Designing a minibinder against Prochlorococcus marinus guanylate kinase

The target is the guanylate kinase of Prochlorococcus marinus, an enzyme that phosphorylates GMP to GDP. The site considered here combines strands, loops and a helix near the C terminus, and it offers aromatic side chains, acidic residues and exposed backbone.

The target sequence is: MSSLGNLTVLTGPSGVGKGTIVRKILESHSDVWLSISATTRQPRSGEIDGEHYFFLEKKQFQEIIDKDGFLEWASFSNNFYGTPKKIVKEKIEKGTNVLLEIELEGARQIRKSFPEAFQIFLAPPNLYELEKRIRGRGTETEESIRDRLSIAEKELIAQKEFDAVVINEDIEKAFKEIEGFMGLKL

The starting design, a helical minibinder of 83 residues, is: EDELLRELRSPETRARVRAVFGEYGAPDVAEEILRARSVEEVARLLERFAERQGMSRNELLKVIVRMFQPSGNNGIHELFRLI

At the outset, the binder meets the target with its fifth and sixth helices. From helix 5, L61, K62 and V65 lie against target F118, while R57, N58 and K62 form hydrogen bonds to the target backbone. From helix 6, H77, F80 and R81 meet the stretch of the target from K176 to K185. Each mutant is made from the best design so far, called the incumbent, and is compared with it. All structures and effects on binding are computed, so they are plausible estimates rather than measurements.

The mutant V65R is a poorer predicted binder than the starting design and is set aside. Valine at this position in helix 5 rests against target F118, whereas the arginine cannot be placed with confidence. A long, charged side chain is probably a poor substitute for a compact hydrophobic one beside an aromatic ring.

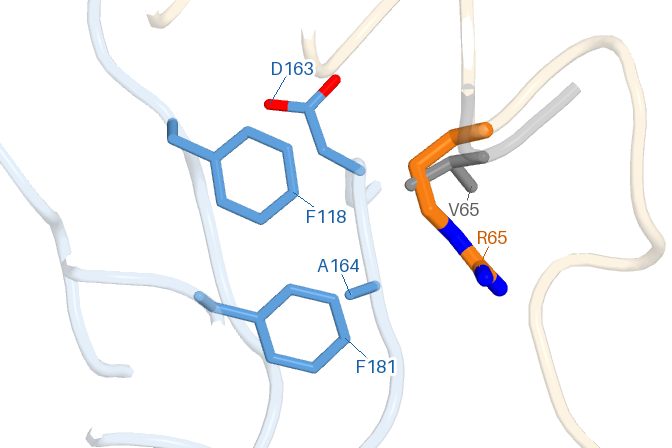
V65R is shown with the old side chain in gray, the new one in orange, and target F118, D163, A164 and F181 in blue. The close-ups each come from a single predicted structure, whose polar contacts are dashed; only those that persist from model to model count as bonds in the text.

R81G leaves predicted binding essentially unchanged, so the arginine stays. From helix 6 it forms a salt bridge with target E179, touches G180 and hydrogen bonds to K176 and K185, while glycine holds no lasting contact. A new hydrogen bond between binder N73 and target E177 may compensate, or the arginine's contacts may simply be worth little.

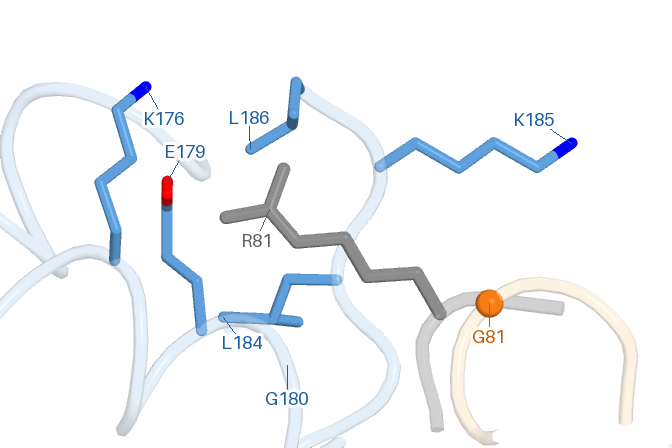
R81G is shown with target K176, E179, G180 and K185.

With I83F, the modelled interaction is again about as strong as before, and the mutation is not kept. The binder's terminal isoleucine only grazes target M1, and phenylalanine finds no stable partner. Elsewhere, binder N73 engages target V165 and E177, while binder R81 loses its bond to target K185, with no evident net effect.

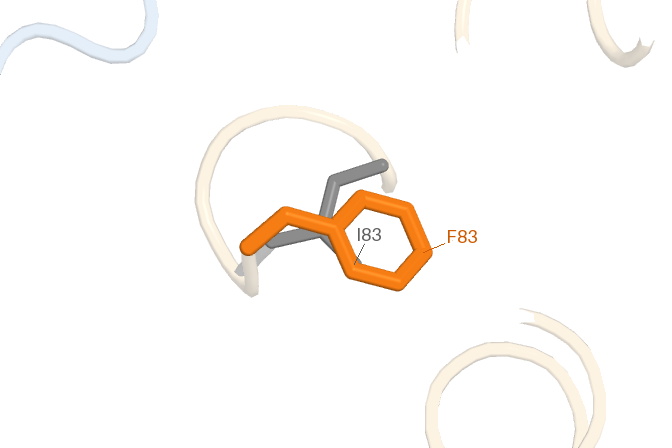
I83F is shown, with no target residue near enough to draw.

H77V is slightly superior by the score and becomes the incumbent. Both histidine and valine in this helix 6 position lie against target E177. The difference appears at binder N73, which gains a hydrogen bond to the backbone of target V165 and a contact with F181. The smaller side chain may let the helix settle more closely, although N73 also gains contacts in the two preceding mutants without benefit.

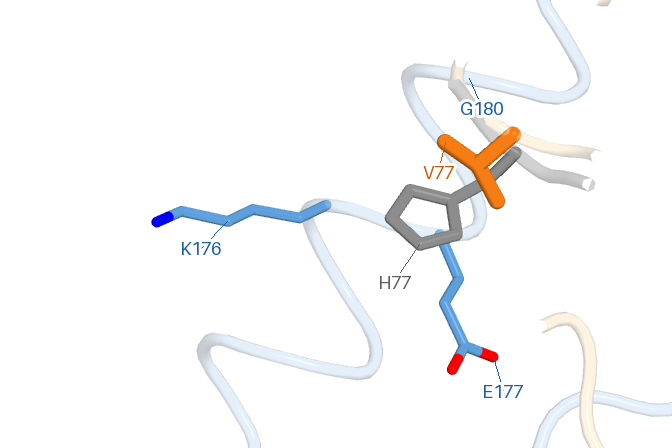
H77V is shown with target K176, E177 and G180.

The double mutant K62Y+F80M is expected to reduce affinity and is discarded. In helix 5, the lysine hydrogen bonds to the backbone of target P115 and A117 and forms a salt bridge with D163, whereas tyrosine merely brushes F118 and D163. In helix 6, methionine preserves the phenylalanine's contacts with target G180 and F181. Losing an ammonium group well suited to carbonyl and carboxylate oxygens is the likelier cause, but neither mutation is tested alone, and binder N73 and R81 also lose contacts.

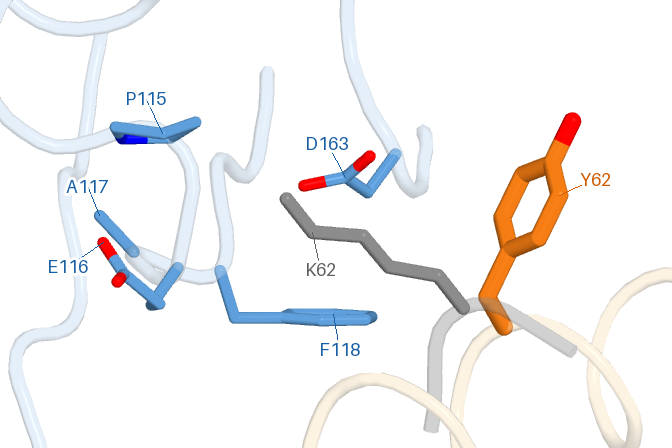
K62Y is shown with target P115, E116, A117, F118 and D163.

V77Q scores about level with the incumbent, which keeps its valine. Glutamine still lies against target E177 and adds a hydrogen bond to its backbone. Meanwhile, binder S71 takes over the bond to target V165 from N73, and the contacts of binder N73 with target F181 and of binder R81 with target K176 disappear. These gains and losses seem to cancel.

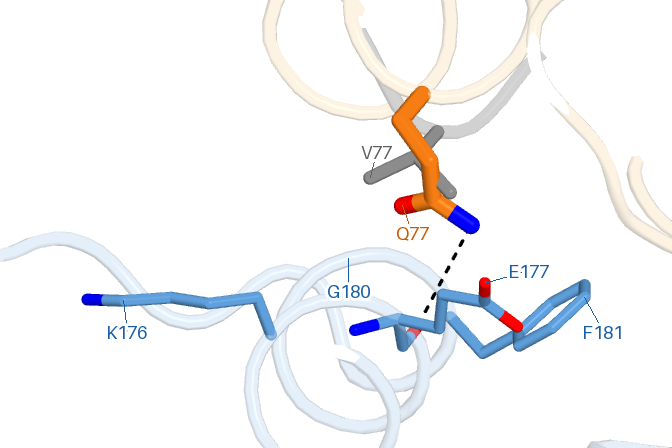
V77Q is shown with target K176, E177, G180 and F181.

Predicted binding is improved by E59Q, which is carried forward alongside H77V. Neither residue at this helix 5 position makes a persistent contact with the target, so direct contacts do not explain the result. Target E116 is nearby, however, and replacing a carboxylate with a neutral amide may relieve repulsion between like charges.

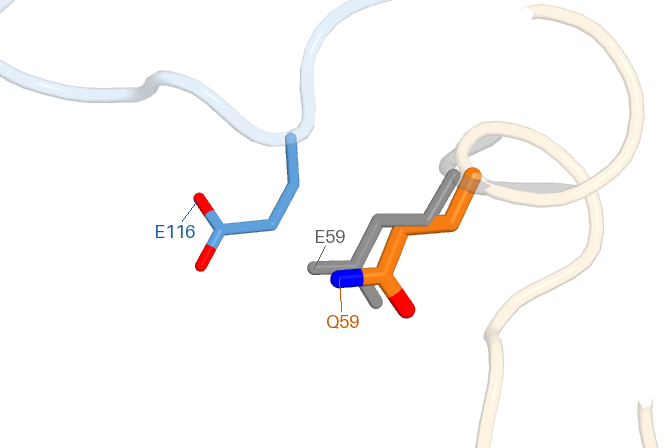
E59Q is shown with target E116.

With S56T+I76K, the modelled interaction gets stronger, and both mutations enter the incumbent. Position 56 lies in the loop before helix 5 and position 76 in helix 6, and neither engages the target consistently before or after the change. Binder L61 and V65 now both reach target F181, which suggests a small adjustment in how the helices sit. The gain cannot be assigned to either mutation individually.

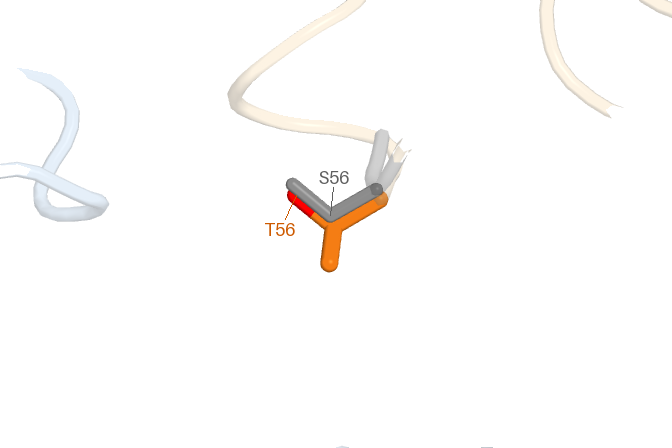
S56T is shown, with no target residue within drawing distance.

L61W is inferior by the score and is dropped. Leucine in helix 5 touches both target F118 and F181, while tryptophan keeps the F118 contact and hydrogen bonds to the F181 backbone. At the same time, binder R57 loses its bonds to the backbone of target G180 and F181, and binder N58 loses its bond to target L7. The bulky indole appears to fit only at its neighbours' expense.

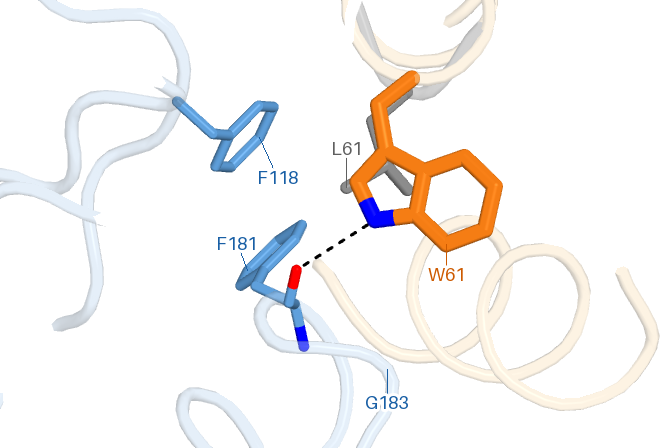
L61W is shown with target F118, F181 and G183.

R57Q weakens the modelled interaction, so the incumbent stands. The arginine in helix 5 hydrogen bonds to the backbone of target G180 and F181, near the end of a helix, where free carbonyl groups generally welcome a positive charge. The shorter, neutral glutamine turns instead to target M1 and N6, and the contacts of binder V65, V77 and F80 shift. The new arrangement apparently does not replace the arginine's hold on the helix end.

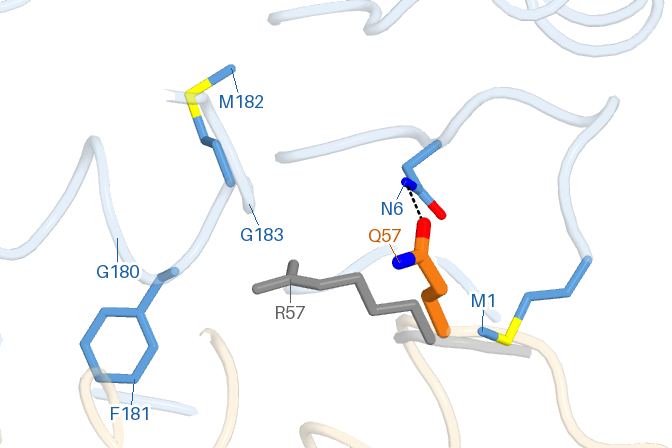
R57Q is shown with target M1, N6, G180 and F181.

The mutant I33V is a poorer predicted binder and is not retained. This residue belongs to helix 3, away from the target, yet binder L61 and V65 lose contact with target F181, and binder K62 loses its bond to target P115. New contacts form with target M1 and E116. Removing a methyl group may alter the internal packing that positions helix 5, although the evidence is indirect.

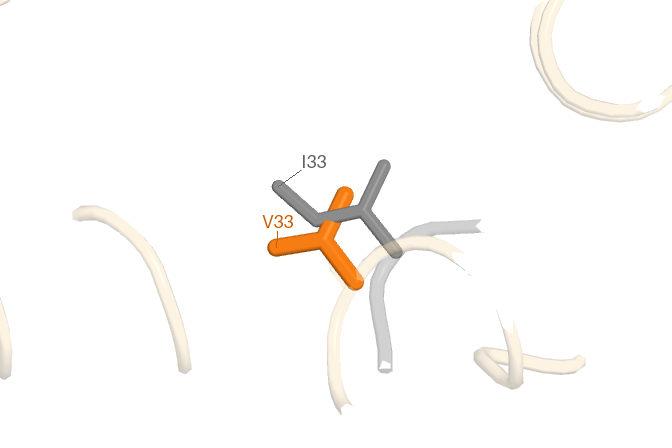
I33V is shown, with no target residue close enough to appear.

N73I is expected to reduce affinity, and the asparagine is kept. From helix 6 it hydrogen bonds to the backbone of target V165 and to E177, while also touching F181. Isoleucine preserves only the F181 contact. The position therefore seems to need a polar group, whose loss is not offset by new bonds from binder T56 and Q59 to target E116.

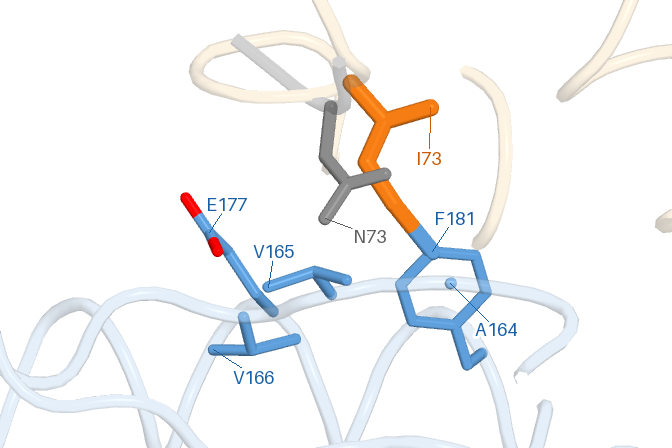
N73I is shown with target V165, E177 and F181.

L61G is expected to enhance affinity and joins the incumbent. Glycine gives up the leucine's packing against target F118 and F181, retaining only a glancing contact with F118. Binder Q59 and K62 now lie against target E116, and binder V77 reaches target F181, although binder R57, K62 and V65 each give up some contact. Removing the side chain may allow the helices to seat differently around the target's aromatic rings, but the contacts alone do not establish why this is favorable.

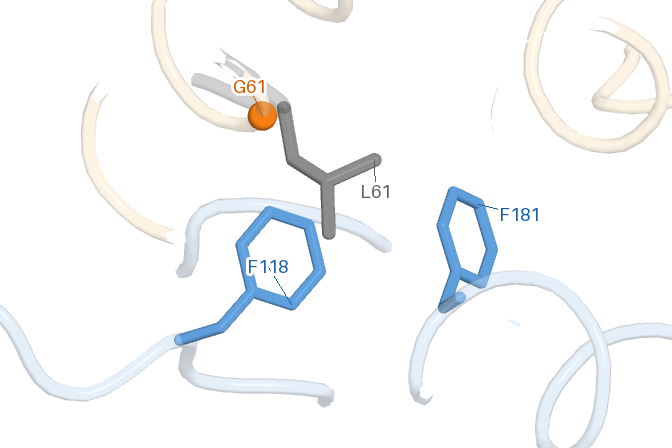
L61G is shown with target F118 and F181.

Predicted binding is about the same with Q69A, and the mutation is not adopted. The residue sits in the loop between helices 5 and 6, where neither glutamine nor alanine has a regular partner on the target. Its side chain probably contributes little to the interface.

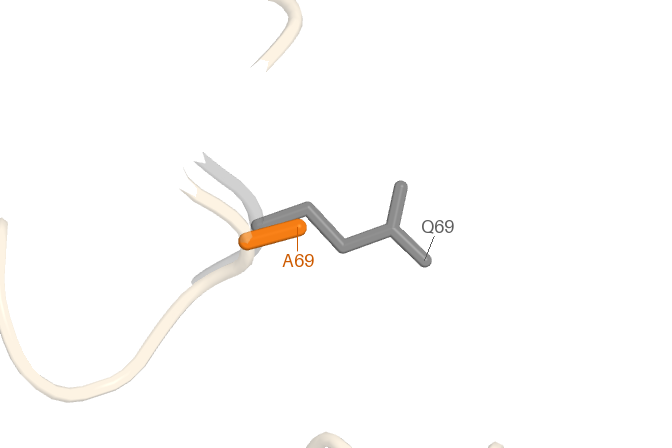
Q69A is shown, with no target residue near enough to draw.

With G61A, the modelled interaction gets much weaker, so glycine remains. Alanine restores packing against target F118, and binder Q59, F80 and R81 gain contacts too, so lost contacts do not account for the result. One possibility is that the arrangement adopted with glycine leaves no room for even a methyl group. This would agree with leucine and tryptophan also being less favorable, without implying a smooth trend with size.

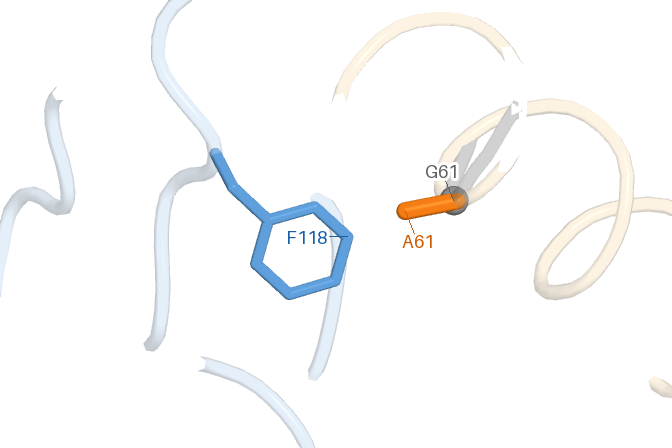
G61A is shown with target F118.

V77F is a far poorer predicted binder and is rejected. Valine touches both target E177 and F181, whereas phenylalanine touches only E177. Despite some gains elsewhere, binder N58 loses its bond to target L7 and binder Q59 its contact with target E116. A rigid ring seems to fit badly here, which would also explain why valine slightly outperforms histidine and why flexible glutamine is tolerated.

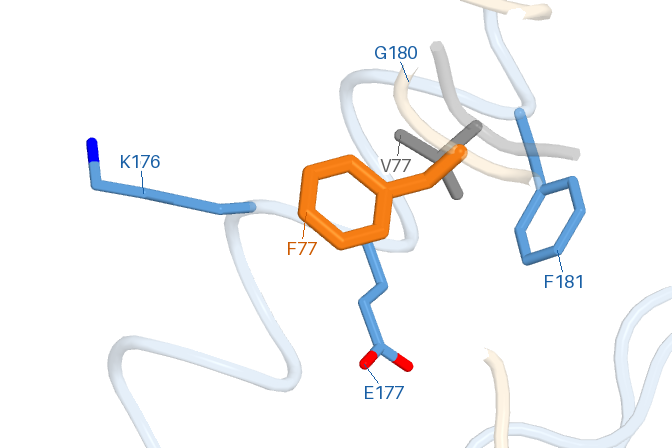
V77F is shown with target K176, E177, G180 and F181.

N58S reduces predicted binding, leaving the incumbent as it is. The asparagine in helix 5 lies against target N6 and F118 and hydrogen bonds to the backbone of both L7 and E116. Serine only skims these residues. It is probably too short to bridge two segments of backbone as the amide does, with its separate donor and acceptor groups.

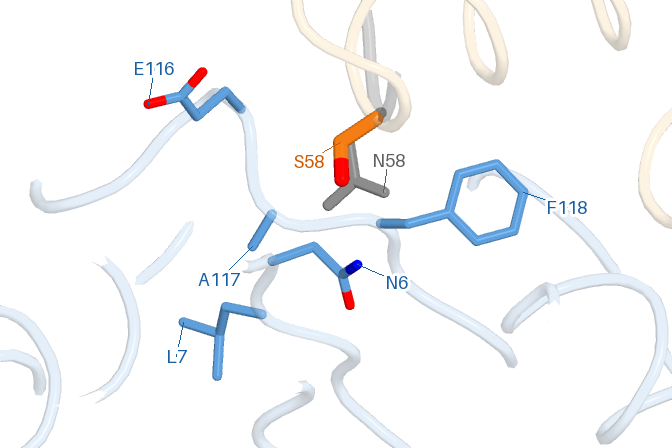
N58S is shown with target N6, L7, E116 and F118.

F21L is slightly superior by the score and is accepted. Position 21 lies in helix 2, and neither side chain has a sustained contact with the target. The interface offers no explanation for this small gain, which may arise from packing within the binder.

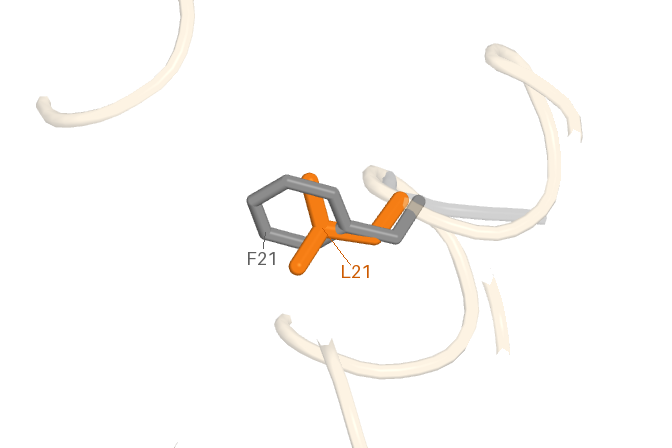
F21L is shown, with no target residue within drawing distance.

The best design overall is thus F21L+S56T+E59Q+L61G+I76K+H77V. It is a far better predicted binder than the starting design, and its interface is modelled with confidence.

Its sequence is: EDELLRELRSPETRARVRAVLGEYGAPDVAEEILRARSVEEVARLLERFAERQGMTRNQLGKVIVRMFQPSGNNGKVELFRLI

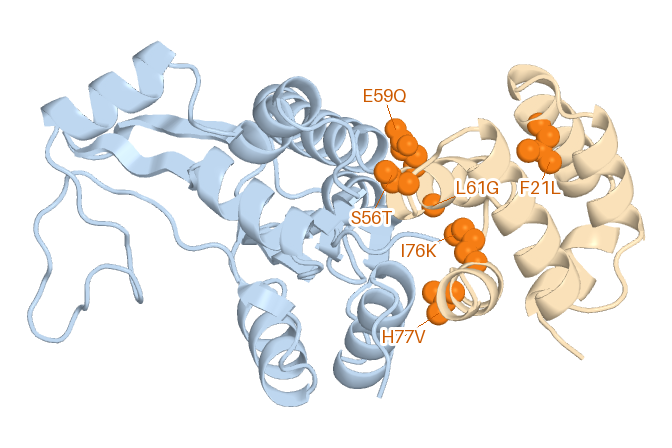
The whole final complex is shown with the target in pale blue, the binder in pale orange, and the side chains that differ from the start as orange spheres.

Taken together, the predictions favor a binder that covers target F118 and F181 and surrounds them with hydrogen bonds to exposed backbone. On helix 5, this means arginine at 57 for the backbone of target F181 and asparagine at 58 for that of L7 and E116. It probably also means lysine at 62 for target P115, A117 and D163. On helix 6, asparagine at 73 links target V165 and E177. Hydrophobic cover comes from binder V65, V77 and F80, although the need for a ring at 80 is not tested separately. Binder R81 also contacts the target, but its side chain appears dispensable.

The predictions further favor glycine at binder position 61 and a neutral amide over an acid at 59, beside target E116. T56 and K76 are supported as a pair, and away from the interface isoleucine is preferred at 33 and leucine, slightly, at 21. The changes to avoid for predicted binding are a side chain at 61, an aromatic ring at 77, a long charged residue at 65, and shorter or nonpolar replacements for the residues that reach the target's backbone.